# Designing a minibinder against DnaJ

The target is the molecular chaperone DnaJ from Desulfovibrionaceae, possibly a single domain of it.

Target sequence: MRWYGIDDLSAEDTARLAQALKDMELSSGMDGLYWLPVPEARLSPVQREHQADCGPYVLGLELEEHSLRLELLVRARGRLRCDCVHYAGPELRAHMIAYLEQLLVDLGITG

Starting binder sequence: QDEAIQKFKEKSNFPYLRVYRKGDKVRILAGKYSRRRYFVIEVDYEYLEEHLDEILDEMEELVSQ

The two are predicted to dock like this:
């Protein structure tokens, strides 16, 4: 299991992030869990082949009162078990982390 | 008793490193600066024993980003 973690966030900052994610329609329907969409151009070959049946593809972002974690497993929202479910490679990983960090900057979260 | 954890710590050179056992799992936290931003690898203890160098290489790649 692999993830990227940010700790020592204020409760105000995590609440602001949660509201922004809800406004972007990224809520999973589960409390504290959000889906960050993986761009189609960054899918692996097997994921591109499977996307009609298994997509869309996402990373899970979990928010708690003082922390967040970005799971590095690329999840298929259309199916829970498939060979297309695998960890993000270096380029996708770097892109998704940079996206998350930029969102924090845009919201004024310094954590 | 936790020989694989000690070996991992001895071979590691991360500015931030936490390694601890949680039941039959081992959780490895590493980063460039502090617990504020870090990567986590969680594996079975026995898997760490068998694949220590591979896991170290993976964490080095993660943190070098």
């Amino acid at each position: 299991m692999r993830w990227y973690g940010i700790d020592d966030l204020s409760a105000e900052d995590t609440a602001r992030l949660a509201q922004a994610l809800k406004d972007m329609e990224l809520s999973s329907g589960m409390d504290g869990l959000y889906w960050l969409p993986v761009p189609e151009a960054r899918l692996s070959p097997v994921q591109r082949e499977h996307q009609a049946d298994c997509g869309p593809y996402v990373l899970g972002l979990e928010l708690e009162e003082h922390s967040l974690r970005l799971e590095l497993l690329v999840r298929a929202r259309g199916r829970l078990r498939c060979d297309c479910v695998h960890y993000a490679g270096p380029e996708l990983r770097a892109h998704m982390i940079a996206y998350l960090e930029q969102l924090l900057v845009d919201l004024g979260i310094t954590g | 008793q936790d020989e694989a954890i000690q070996k991992f710590k001895e071979k590691s050179n991360f500015p931030y490193l936490r390694v601890y056992r949680k039941g039959d799992k081992v959780r490895i936290l590493a980063g460039k600066y502090s617990r504020r931003r870090y990567f986590v690898i969680e594996v079975d203890y026995e898997y760490l024993e068998e694949h220590l160098d591979e896991i170290l290489d993976e964490m080095e790649e993660l943190v070098s980003q």

None of these binders has been made or assayed; all structures and binding effects are computed predictions.

## The binder's pairing strand and adjoining loop

The first candidate combines R27G and F39L. Binder Arg27 rests against target Trp3, near the like-charged target Arg69. Phe39, on the binder's third strand, nestles among target Tyr4, Leu72 and Ile97.

Predicted binding is greatly reduced. Gly27 makes no lasting contact, and Leu39 only grazes target Trp3 and Leu72. Leucine may fill this hydrophobic site poorly, although the loss of Arg27 could also matter. Only improvements are carried forward, so the starting sequence remains the working design.

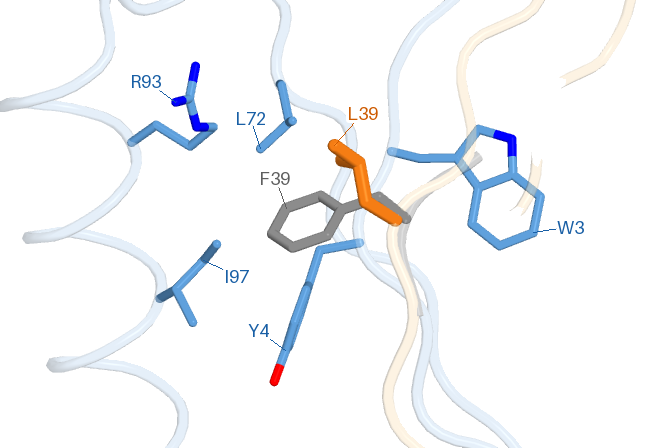
F39L near target Tyr4, Leu72 and Ile97, with the old side chain in gray, the new one in orange and target residues in blue. Only one of the repeated predictions is pictured each time, with dashes for its possible hydrogen bonds; the text goes by what most predictions agree on, which may be fewer bonds.

Farther along the strand, E42Q replaces a glutamate whose backbone hydrogen-bonds to that of target Met1. Predicted binding is essentially unchanged. Gln42 keeps the bond and adds contact with target Trp3, while binder Arg27 loses its own contact with that ring, so the two effects may cancel.

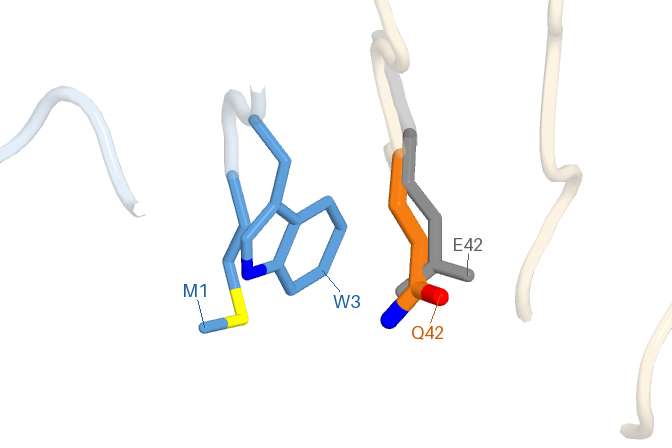
E42Q beside target Met1 and Trp3.

The next candidate pairs E42W, at the same position, with Q65E at the binder's C terminus, where glutamine brushes target Pro90, Arg93 and Ala94. The pair reduces predicted binding. Trp42 retains the backbone bond and lies against target Met1 and Trp3, and Glu65 forms a salt bridge with target Arg93. These apparently favorable contacts do not explain the loss.

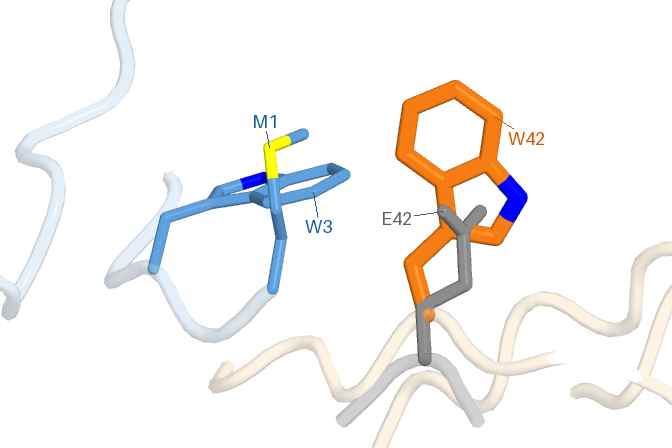
E42W beside target Met1 and Trp3.

R35K and Y38G come together. Arg35, in the binder loop before the third strand, lightly touches target Asp7. Binder Tyr38 pairs its backbone with target Gly5, lies over Gly5 and Asp7, and hydrogen-bonds to Asp7.

Predicted binding is sharply reduced, and the binder can no longer be placed on the target with confidence. Glycine removes the ring and tends to destabilize strands, making Y38G the likelier cause, though it is not tried alone.

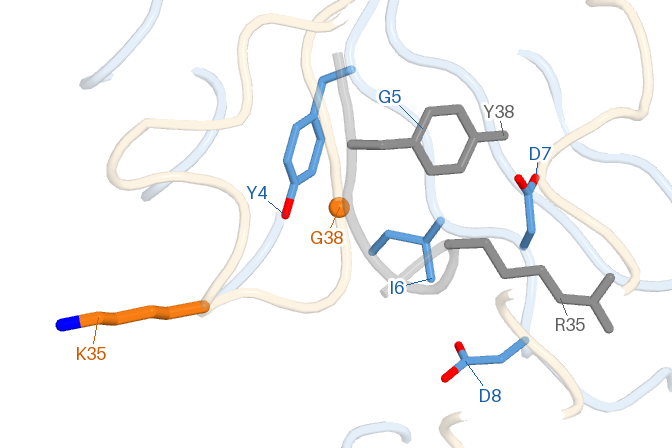
Y38G and R35K with the target segment from Tyr4 to Asp8.

Another candidate changes the same loop arginine by R35Y and adds I41R, replacing a strand isoleucine that leans on target Arg2. The result is a large reduction in predicted binding. Tyr35 finds no stable partner, while Arg41 still lies against target Arg2, bringing together two positive charges that probably repel.

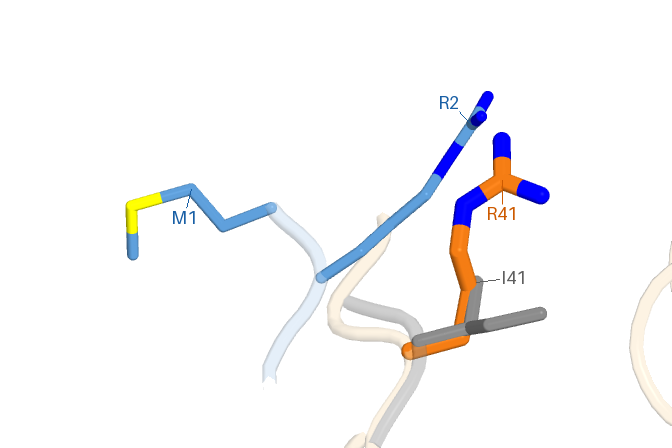
I41R next to target Met1 and Arg2.

R35Y is then made alone, again replacing the arginine that skims target Asp7. Predicted binding is about the same as for the working design. Tyr35 hydrogen-bonds to target Asp8 without evident benefit. This tolerance points to I41R as the main source of the previous loss.

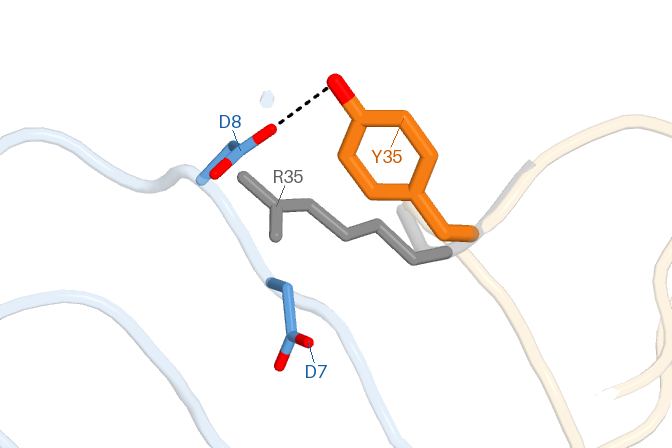
R35Y near target Asp7 and Asp8.

R37Y alters the start of the third strand. Binder Arg37 lies along target Tyr4 and Ile6, forms a salt bridge with Glu101 and hydrogen-bonds to the backbone of Gly111. With this replacement, predicted binding is reduced. Tyr37 keeps only the Ile6 contact, which suggests that the site favors a long, positively charged hydrogen-bond donor.

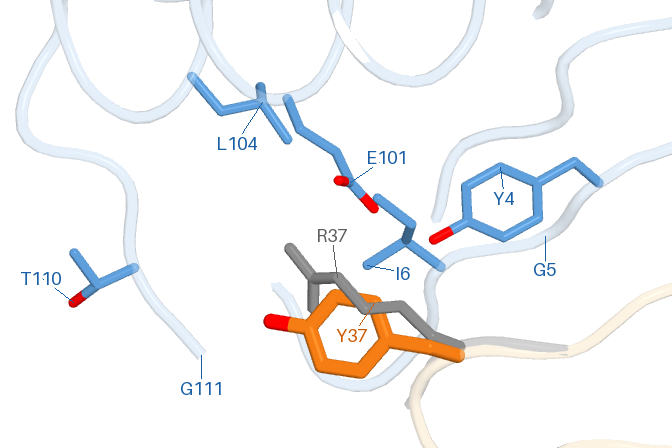
R37Y among target Tyr4, Ile6, Glu101 and Gly111.

R37K replaces that same arginine, accompanied by F39Y at the phenylalanine touching target Tyr4, Leu72 and Ile97. Here too predicted binding is reduced. Lys37 and Tyr39 keep all their predecessors' partners, so the contacts offer no clear explanation. Burying a hydroxyl or losing arginine's broad guanidinium group might each carry a cost.

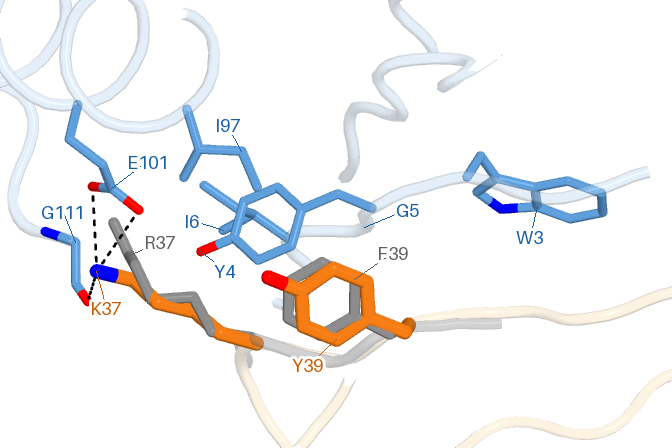
R37K and F39Y with target Tyr4, Ile6, Ile97, Glu101 and Gly111.

## The binder's second helix

E58L and E61R replace two helix glutamates that form salt bridges with target Arg2 and Arg93, respectively. Predicted binding is effectively unchanged. Leu58 rests against Arg2, which loses contact with binder Ile41, and Arg61 hardly reaches Arg93. The bridges may contribute little, as is common for charge pairs exposed to water.

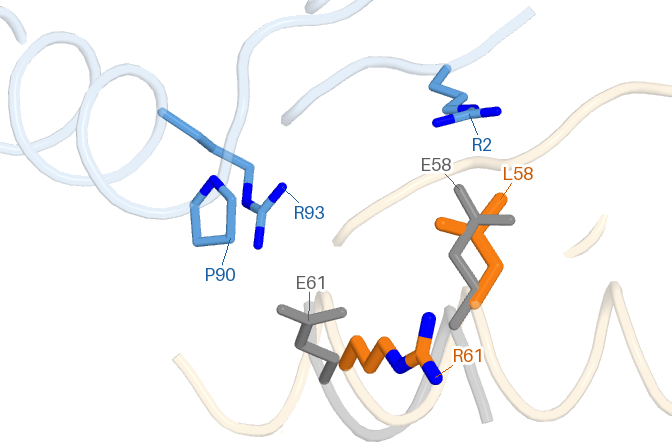
E58L and E61R with target Arg2, Pro90 and Arg93.

E61I changes only the glutamate paired with target Arg93. It makes no appreciable difference to predicted binding. Ile61 just grazes Arg93, which now hydrogen-bonds to binder Gln65. The bridge again appears dispensable, and the working design is still the starting sequence.

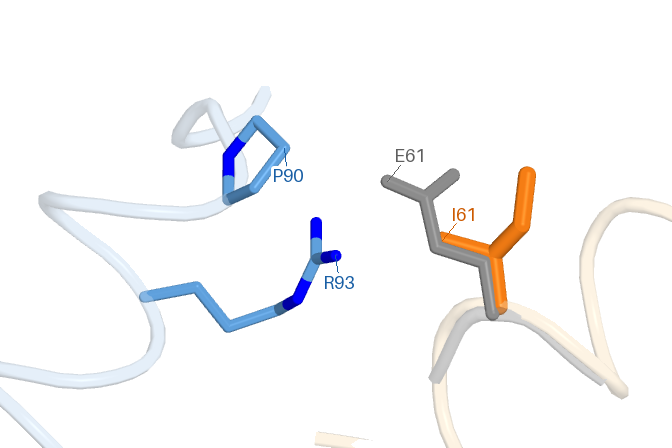
E61I near target Pro90 and Arg93.

## The strand face at target Trp3 and Arg69, and the binder's loops

V40L lengthens a third-strand residue that meets target Trp3 through both backbone hydrogen bonding and side-chain contact. Predicted binding is improved.

Leu40 preserves both interactions and also reaches target Arg69, which gains a hydrogen bond from binder Tyr38. Tyr38 also touches target Ile6, while binder Arg27 loses contact with Trp3. The longer aliphatic side chain probably fills the space by Trp3 and Arg69 more completely. V40L enters the working design.

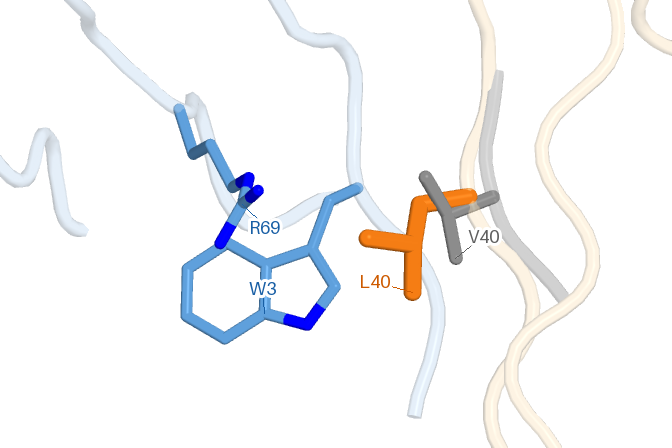
V40L with target Trp3 and Arg69.

On this background, K22I replaces a first-strand lysine with no persistent target contact, and R35P replaces the loop arginine, which now forms a salt bridge with target Asp8. Predicted binding stays about level. Neither new residue engages the target, suggesting that this bridge also adds little. Neither replacement is kept.

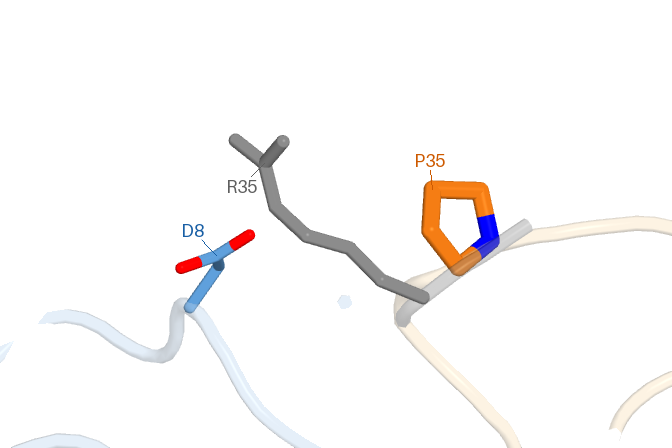
R35P near target Asp8.

D24N removes a charge from a binder loop position that makes no regular contact with the target. Predicted binding is practically unchanged. Asn24 is likewise unengaged, as expected for a residue away from the interface.

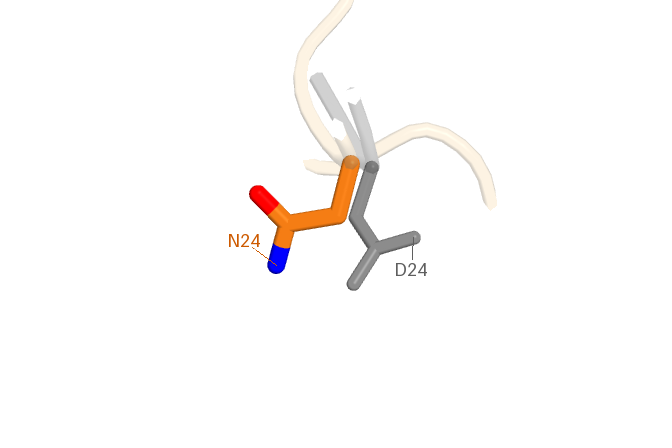
D24N, with no target residue close enough to draw.

The next candidate carries R36I and Y38E. The backbone of binder loop residue Arg36 pairs with target Asp7. Binder Tyr38 covers target Gly5, Ile6 and Asp7 and hydrogen-bonds to Asp7 and Arg69.

Predicted binding is greatly reduced. Both positions keep their backbone bonds, but Glu38 loses the tyrosine's side-chain contacts and puts a negative charge near target Asp7. Lost packing and repulsion are plausible causes, although R36I may contribute.

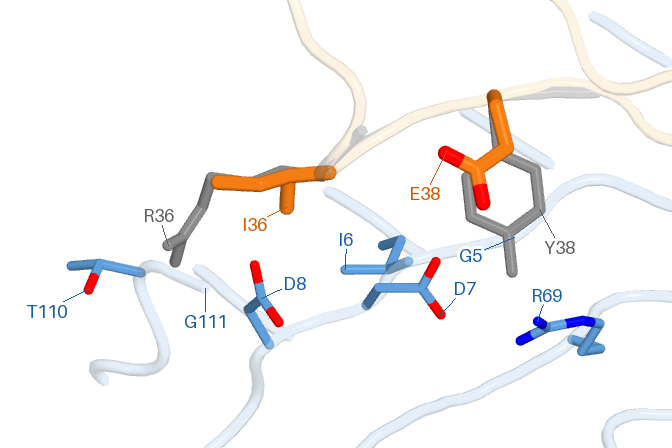
Y38E and R36I with target Gly5, Ile6, Asp7, Asp8 and Arg69.

Y38H puts a smaller ring in place of that tyrosine, while I41Y replaces the isoleucine against target Arg2. Together they reduce predicted binding. His38 holds on to target Gly5 but loses Ile6, Asp7 and Arg69. Tyr41 still touches Arg2, though the binder's second helix loses some contacts. Histidine may be too short to do tyrosine's job, but the two replacements cannot be separated here.

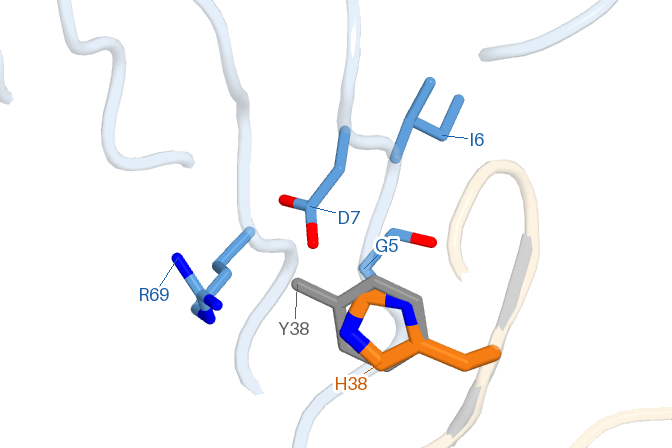
Y38H with target Gly5, Ile6, Asp7 and Arg69.

R35H exchanges the loop arginine that bridges to target Asp8. Predicted binding is much the same, and the working design stands. His35 touches Asp8 and hydrogen-bonds to it, further suggesting that the kind of contact made here matters little.

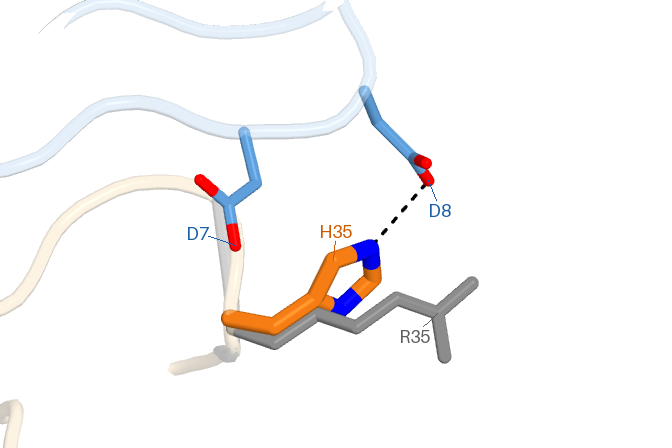
R35H near target Asp7 and Asp8.

R35P is now combined with E42Q. In the working design, Arg35 bridges to target Asp8 and Glu42 pairs its backbone with target Met1. This candidate improves predicted binding, and both replacements are kept.

Pro35 has no lasting target contact, while Gln42 retains the backbone bond and settles against target Trp3. Proline may stiffen the loop, and glutamine may supply Trp3 packing that binder Arg27 no longer provides. However, E42Q is neutral in the starting design and R35P is neutral alongside K22I, so neither can take sole credit.

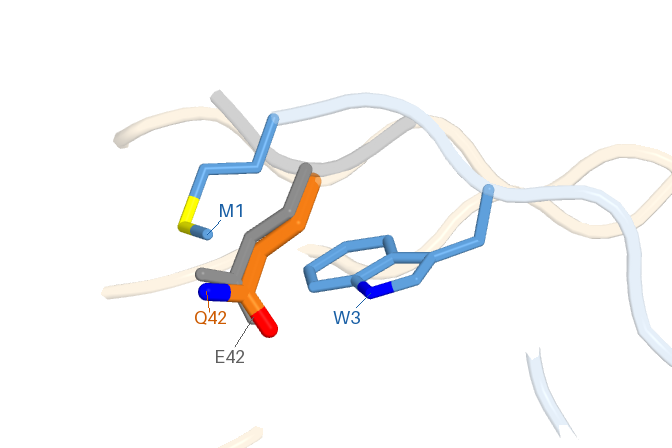
E42Q with target Met1 and Trp3.

## What the DnaJ interface favors

The best design carries R35P, V40L and E42Q, and its predicted binding is greatly improved over the start, with a confidently modelled interface.

Final binder sequence: QDEAIQKFKEKSNFPYLRVYRKGDKVRILAGKYSPRRYFLIQVDYEYLEEHLDEILDEMEELVSQ

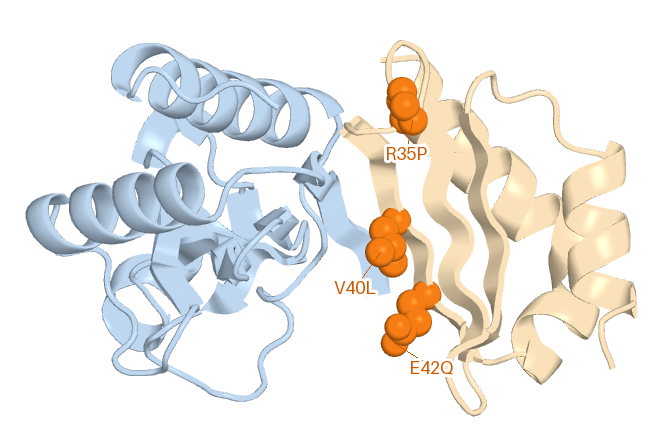
The final complex, with the target in pale blue, the binder in pale orange and side chains that differ from the start as orange spheres.

The predictions favor a binder whose positions 36, 38, 40 and 42 pair through the backbone with target Asp7, Gly5, Trp3 and Met1. On one face of this strand, they prefer tyrosine at 38, reaching target Asp7 and Arg69, and leucine at 40, spanning Trp3 and Arg69. On the other, they prefer arginine at 37 for target Glu101 and Gly111, phenylalanine at 39 for the hydrophobic patch of Tyr4, Leu72 and Ile97, and isoleucine at 41 beside Arg2. The evidence for 38, 39 and 41 comes from paired replacements and is less certain. Proline at 35 and glutamine at 42 are favored together in the presence of Leu40.

The predictions disfavor a positive charge at binder position 41, a negative charge or smaller side chain at 38, and tyrosine at 37. Salt bridges from binder positions 35, 58 and 61 appear optional, and extra contacts at the rim do not by themselves ensure better predicted binding.